# A nanobody against the strands and loops of an invasion associated locus B protein

The surface this nanobody covers is a patch of β-strands and adjoining loops on an invasion associated locus B family protein from Rhizobiaceae. Leucine, methionine and tyrosine side chains give the patch nonpolar character, while polar side chains and exposed backbone offer hydrogen bonds. Every structure here is modeled, so read each effect on binding as a prediction, not a measurement.

Target sequence: MKIVISSFAIALLTASASSAQPSLVKQFDDWNVLSYPSNGKDVCYVLTMPTRSEPANVDHGSNYFIVAPATRGQAKYDPQARFGYQLKSGSRVRLDVGDKTFWLFTKGDSAWMQNAAREPELVGALRAGAEMLLKATSQRGTNTTYSFSLAGVTAALKKLDDCR

Starting nanobody: QVQLQESGGGLVQAGGSLRLSCAVSGIIFSSANMYWYRQAPGKQRELVAIIYRSGYTLYADSAKGRFTISRDNTKNTVYLQMDNLKPEDTAVYYCNARRLRSTYWGQGTQVTVSS

Modelled complex:
Amino acid sequence: MKIVISSFAIALLTASASSAQPSLVKQFDDWNVLSYPSNGKDVCYVLTMPTRSEPANVDHGSNYFIVAPATRGQAKYDPQARFGYQLKSGSRVRLDVGDKTFWLFTKGDSAWMQNAAREPELVGALRAGAEMLLKATSQRGTNTTYSFSLAGVTAALKKLDDCR
Amino acid sequence: QVQLQESGGGLVQAGGSLRLSCAVSGIIFSSANMYWYRQAPGKQRELVAIIYRSGYTLYADSAKGRFTISRDNTKNTVYLQMDNLKPEDTAVYYCNARRLRSTYWGQGTQVTVSS
Repeated sequence: MKIVISSFAIALLTASASSAQPSLVKQFDDWNVLSYPSNGKDVCYVLTMPTRSEPANVDHGSNYFIVAPATRGQAKYDPQARFGYQLKSGSRVRLDVGDKTFWLFTKGDSAWMQNAAREPELVGALRAGAEMLLKATSQRGTNTTYSFSLAGVTAALKKLDDCR
Repeated sequence: QVQLQESGGGLVQAGGSLRLSCAVSGIIFSSANMYWYRQAPGKQRELVAIIYRSGYTLYADSAKGRFTISRDNTKNTVYLQMDNLKPEDTAVYYCNARRLRSTYWGQGTQVTVSS
């Protein structure tokens, strides 16, 4: 009769979610500069949350706009919108800043500039403006509108450029 | 009138815990973003944590992993749970509320962490 005691090799992987969280570096009015570790270095981005969300009587989740450093191409920045819900497949997100309109393509709960060549024009409009409107369509077909303050964006972008 | 009243400060030994509360009146709390700041003697006031009206949270590096911001919209109250406290956490802690273009401050609550 052989007694075989199987080795207990239970490797419990503990996710260290708190160490992967971004850190607040600095706040400029309505814009935050955040950093997170990536590939042995700190990567910064700027983030703002809406001042108003429409329709008023629904749960929007967390929606925000970010500007990150661009990782490829000729653009300096990578503006993005993030949504607390899935976007309608094939839809576009409209971004209005002053009298200018920019279009973002969608994937899942996120949106990026459809025409990256317009990045300098968008960032210029952000620096010059007071408010921007973001309009999206949810997967269920709900049309949403988010207002964002641009107070502090110029100082936040300057800090982003200096972030190491 | 808008009022923010902090409580829960006090003296605690290093390694201990405190829970700060900030009760808010005079504004629609569920539509406000809530902030904890602190100011140590001789230092500039610094942002510790944010909780947006959506529930989204952000933390300063000094707070990550030790502090937890939360809100209860039924009690119009924001909390800061502070664990594993260190002497360098000694400061006056301020509650701050922002709604649209308006900013409101509490009076502050003293937290003292002894070695």

Residues are numbered sequentially along each chain, without an antibody numbering scheme. Of the binder's three variable loops, CDR2 makes most of the starting contacts, joined by framework residues and Arg98 of CDR3. Each candidate is made from, and compared with, the parent sequence, meaning the best design so far.

## CDR2 and the surface around target Met49

The first candidate carries Y56R. Binder Tyr56 rests against target Leu47, Met49, Ser62 and Tyr64. With this mutation, the predicted association is strongly disfavored relative to the parent sequence. No reliable bound arrangement emerges, so the arginine's contacts are unknown, but a flexible, charged side chain is probably a poor substitute for a ring on this largely nonpolar surface.

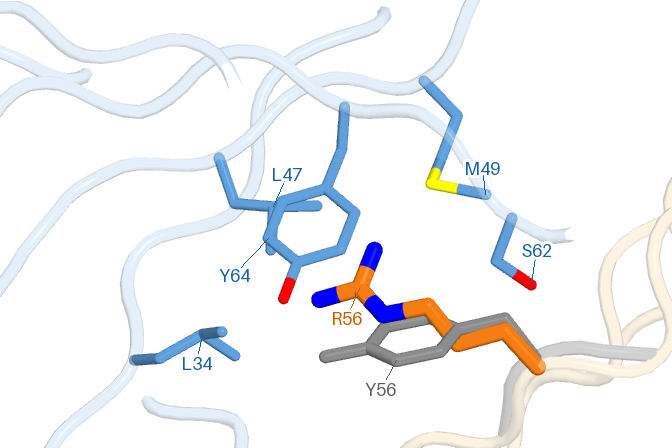
Y56R is laid onto the parent's pose, with the old side chain in gray, the new one in orange, and target Leu34, Leu47, Met49, Ser62 and Tyr64 in blue. Dashes in these pictures mark polar contacts in a single prediction; some don't hold up in repeat predictions, and the text doesn't count them.

Next comes I50L + Y56P + L58K + Y59A. Besides Tyr56, this replaces binder Ile50 and Leu58, which touch target Leu24 and Leu34 respectively, and binder Tyr59, whose backbone hydrogen-bonds to that of target Leu24. Computationally, this candidate binds far less favorably than the parent sequence, and its position on the target is uncertain. Proline may distort the backbone, and lysine may bring charge among the leucines, but no single mutation can be blamed.

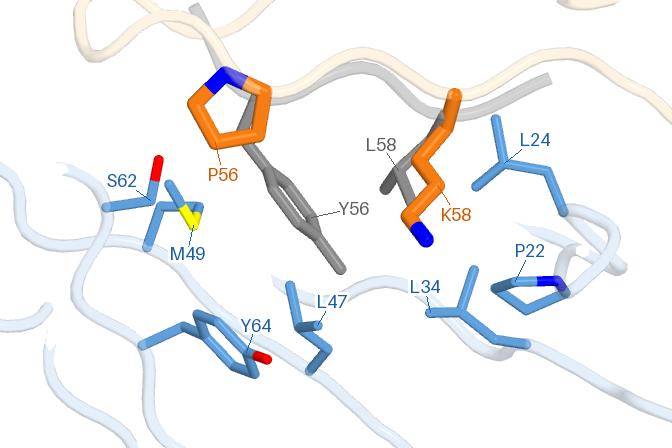
Y56P + L58K is overlaid on the parent's pose near target Leu24, Leu34, Leu47, Met49 and Tyr64.

S54L replaces a binder serine that touches and hydrogen-bonds to target Ser62. Relative to the parent sequence, it greatly weakens the predicted association, and no dependable complex is modeled. Leucine's side chain cannot make that bond and may be too bulky to sit beside the target loop.

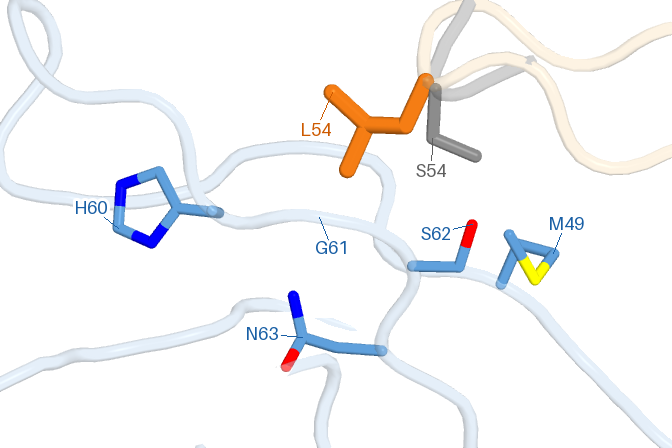
S54L is placed on the parent's pose beside target Met49, His60, Gly61, Ser62 and Asn63.

R53K changes binder Arg53, which hydrogen-bonds to the backbone of target Pro50. For this candidate, the modeled association is favored over the parent sequence, and R53K is carried forward. Lys53 bonds to the backbone of target Thr51 instead, while binder Tyr37 loses its bond to target Gln27 and binder Ser54 eases away from target Ser62. Lysine keeps the positive charge, and its compact tip may fit this stretch of backbone better.

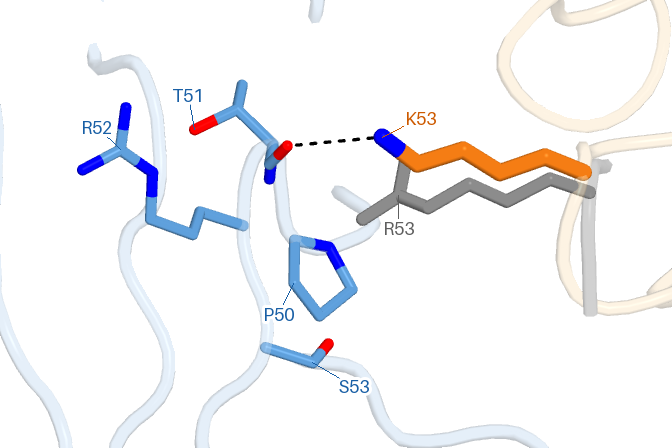
R53K is shown with target Pro50, Thr51, Arg52 and Ser53.

Y56L exchanges the binder ring lying against target Leu47, Met49, Ser62 and Tyr64 for a branched aliphatic group. This candidate is computed to bind much less favorably than the parent sequence. Leu56 reaches only target Met49. Binder Lys53 also loses its backbone bond, although binder Tyr37 and Ser54 regain their earlier contacts. Being hydrophobic is apparently not enough, perhaps because leucine lacks the breadth to span this patch.

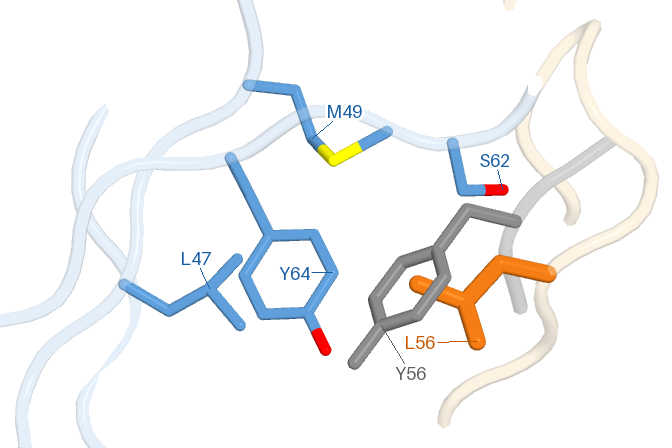
Y56L is shown with target Leu47, Met49, Ser62 and Tyr64.

K53S shortens the binder side chain that reaches the backbone of target Thr51. Relative to the parent sequence, it sharply weakens the modeled association. Binder Ser53 makes no lasting contact, and binder Tyr56 parts from target Tyr64. Serine is probably too short to bridge the gap, and it also gives up the charge.

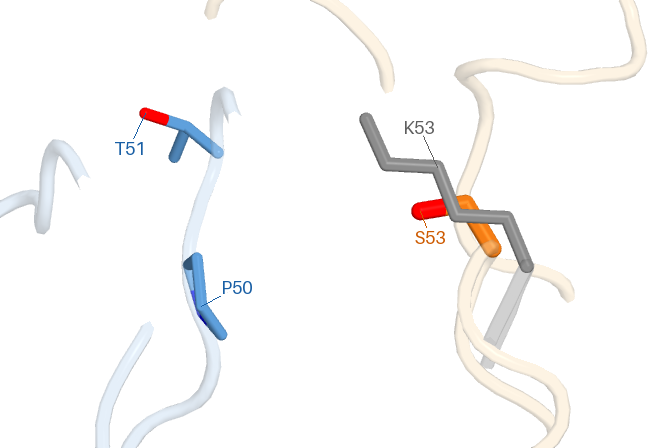
K53S appears beside target Pro50 and Thr51.

Y56F removes only the hydroxyl from the binder ring that covers target Leu47, Met49, Ser62 and Tyr64. The predicted association is favored over the parent sequence, so Y56F joins R53K. Phe56 keeps all those partners. Elsewhere, binder Leu58 gains contact with target Leu24, and the binder's own Leu47 loses contact with target Gln27. Taken with the arginine and leucine candidates, this suggests that the flat ring does the work, and that the hydroxyl may cost more to strip of water than it returns.

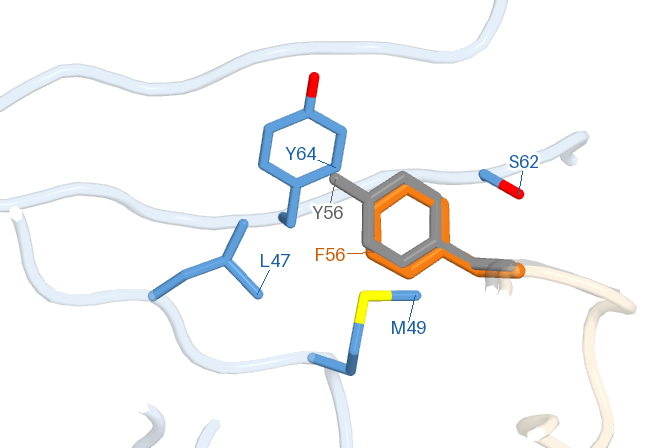
Y56F is drawn among target Leu47, Met49, Ser62 and Tyr64.

## The target strands bearing Leu24, Gln27 and Asn32

R98L alters the binder's CDR3 arginine, which hydrogen-bonds to target Gln27. Computationally, the candidate binds far less favorably than the parent sequence. Leu98 lies against target Asp29 and Asp30, and binder Phe56 loses touch with target Leu47 and Tyr64. A nonpolar group beside two carboxylates is likely a poor trade for a positively charged hydrogen-bond donor, even though binder Tyr37 now bonds to target Gln27.

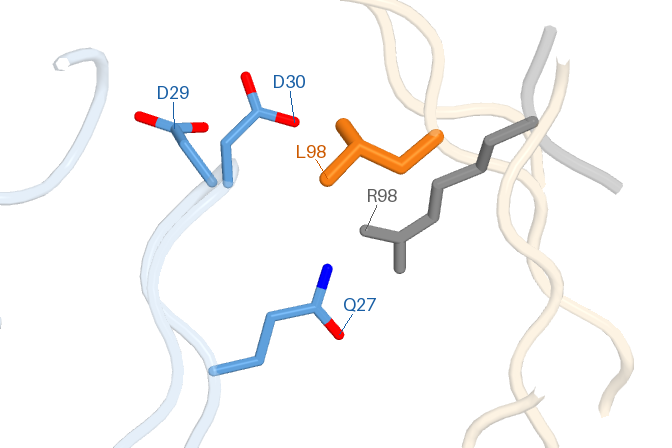
R98L is shown with target Gln27, Asp29 and Asp30.

L58M replaces the binder leucine that now nestles against target Leu24, Asn32 and Leu34. Relative to the parent sequence, it greatly weakens the predicted association. Met58 keeps those neighbors and adds target Leu47, which binder Phe56 no longer touches. The longer, more flexible methionine may compete with the ring for space, though the contacts do not fully explain so large a drop. Touching more of the target need not mean fitting it better.

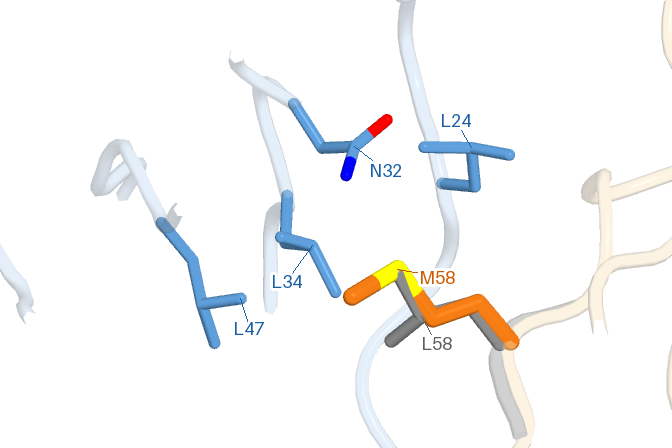
L58M is drawn with target Leu24, Asn32, Leu34 and Leu47.

## The target backbone near Thr51 and the binder's outlying loop positions

In I28T + K53Y + R101K + T103S, the only replaced binder residue with a steady contact is Lys53, bonded to the backbone of target Thr51. For this candidate, the modeled association is heavily disfavored relative to the parent sequence. Binder Tyr53 hydrogen-bonds to target Ser53 instead, and the other new residues find no regular partner. Suspicion falls on K53Y, but this combination alone cannot establish the cause.

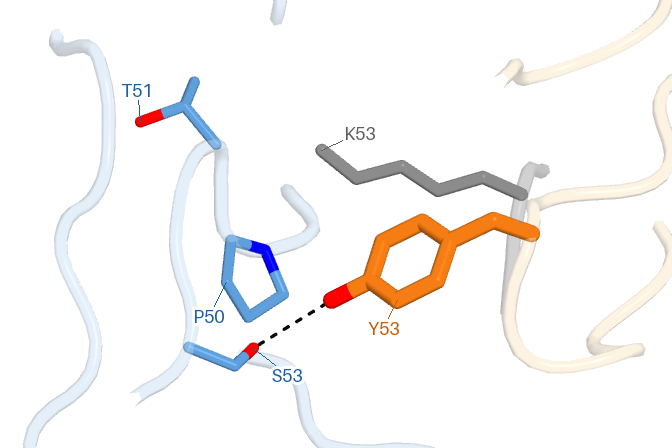
K53Y, from the combined candidate, is shown with target Pro50, Thr51 and Ser53.

K53Y alone replaces the same lysine, with its bond to target Thr51. This candidate is computed to bind much less favorably than the parent sequence. The tyrosine only grazes target Pro50, Arg52 and Ser53. This mutation is therefore enough to cause a large predicted loss. Since serine also fares poorly, the position seems to call for a long, flexible side chain with a positive tip.

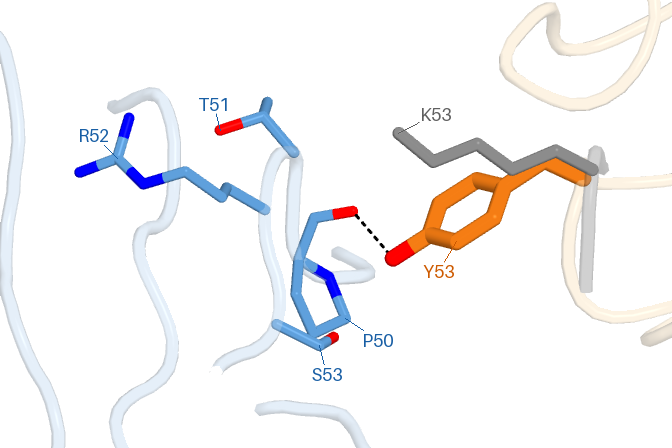
K53Y alone is shown with target Pro50, Thr51, Arg52 and Ser53.

## CDR3 and the contacts around target Gln27 and Leu24

R99Y + R101K + S102A + T103S changes binder CDR3 residues that have no persistent contact with the target. Relative to the parent sequence, it strengthens the predicted association, and all four mutations are carried forward. The new residues make no steady contact either, so the interface does not explain the gain. An effect on loop shape is possible, but the credit belongs to the set as a whole.

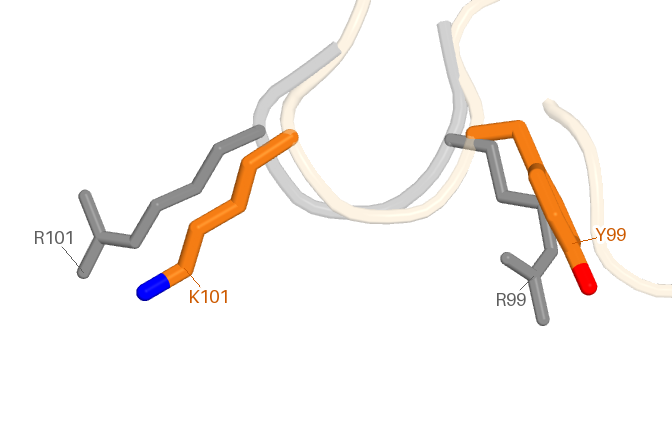
R99Y + R101K is shown, with no target residue near enough to draw.

R98K swaps the binder arginine bonded to target Gln27 for the other strongly basic residue. The predicted association is on par with the parent sequence, which keeps Arg98. Lys98 makes a hydrogen bond to the same glutamine. Set beside R98L, this suggests that a positively charged donor matters more here than arginine's particular shape.

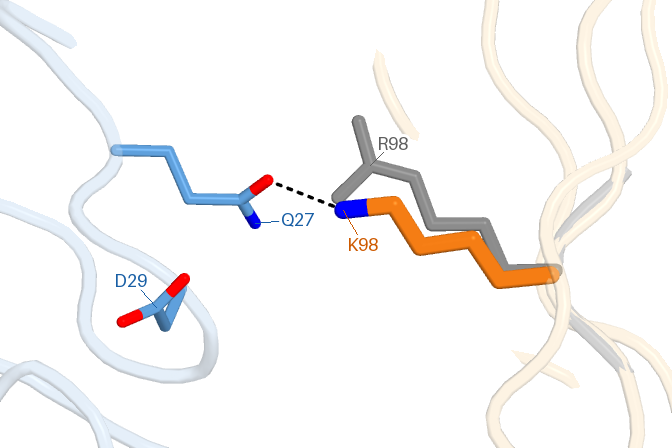
R98K appears with target Gln27 and Asp29.

Y35I + Y52F + K53L + S54A spans CDR1 and CDR2. In the parent sequence, binder Tyr35 touches and hydrogen-bonds to target Gln27, and binder Tyr52 bonds to target Asn32 while leaning on Met49. Binder Lys53 holds the target's Thr51 backbone, and binder Ser54 just brushes target Met49, Gly61 and Ser62. Computationally, the candidate binds far less favorably than the parent sequence, with no trustworthy placement. Removing several hydrogen-bonding groups at once is a plausible cause, though their shares cannot be separated.

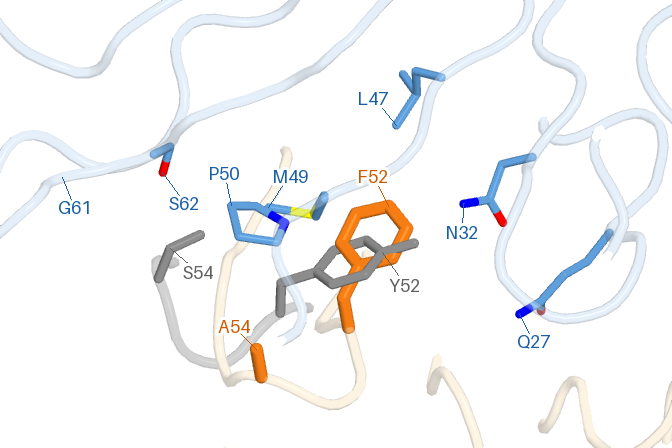
Y52F + S54A is shown with target residues including Asn32, Met49, Gly61 and Ser62.

Y35G + G55V + Y59V + R98V replaces binder Tyr35 and Arg98, both bonded to target Gln27. It also changes binder Gly55, which has no steady contact, and Tyr59, whose backbone pairs with target Leu24. Relative to the parent sequence, the set greatly weakens the modeled association and leaves the bound geometry unresolved. Losing the side chains that hold target Gln27 may be responsible, as may the loss of glycine's flexibility in CDR2.

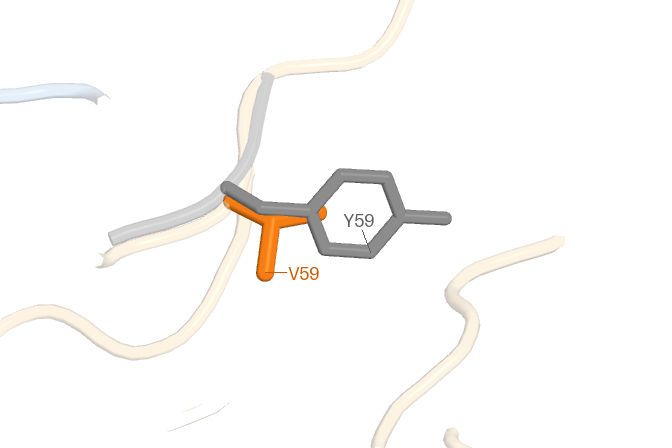
Y59V is shown, with no target residue close enough to appear.

## The whole interface

The best design carries R53K + Y56F + R99Y + R101K + S102A + T103S. It is predicted to bind far more favorably than the starting nanobody, and its interface is modeled with confidence.

Final sequence: QVQLQESGGGLVQAGGSLRLSCAVSGIIFSSANMYWYRQAPGKQRELVAIIYKSGFTLYADSAKGRFTISRDNTKNTVYLQMDNLKPEDTAVYYCNARYLKASYWGQGTQVTVSS

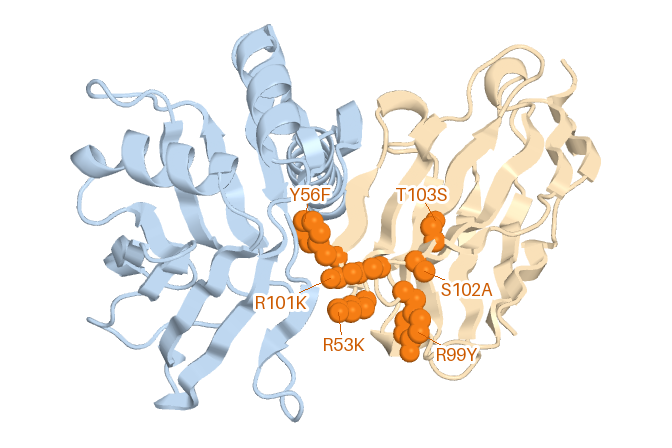
The final complex shows the target in pale blue and the binder in pale orange, with side chains that differ from the start as orange spheres.

The predictions favor an interface built around CDR2. Binder position 56 does best with an aromatic ring, phenylalanine ahead of tyrosine, spread across target Leu47, Met49, Ser62 and Tyr64. Leucine is preferred to methionine at binder position 58, against target Leu24, Asn32 and Leu34. Long, positively charged donors are favored at binder position 53, where lysine reaches the target's Thr51 backbone, and at position 98, where arginine or lysine meets target Gln27.

The modeled complex also uses binder Tyr35 and Tyr52 to bond with target Gln27 and Asn32. Binder Leu47, Ile50 and the Tyr59 backbone engage target Leu24, while binder Asp61 and Lys64 bond to target Ser23. None of these binder residues is mutated alone, so their individual preferences remain open.

The predictions argue against arginine or leucine at binder position 56, a bulky leucine in place of Ser54, serine or tyrosine at 53, and a nonpolar side chain at 98. They favor conservative changes where the binder meets the target, and leave room for variation in the CDR3 residues just beyond it.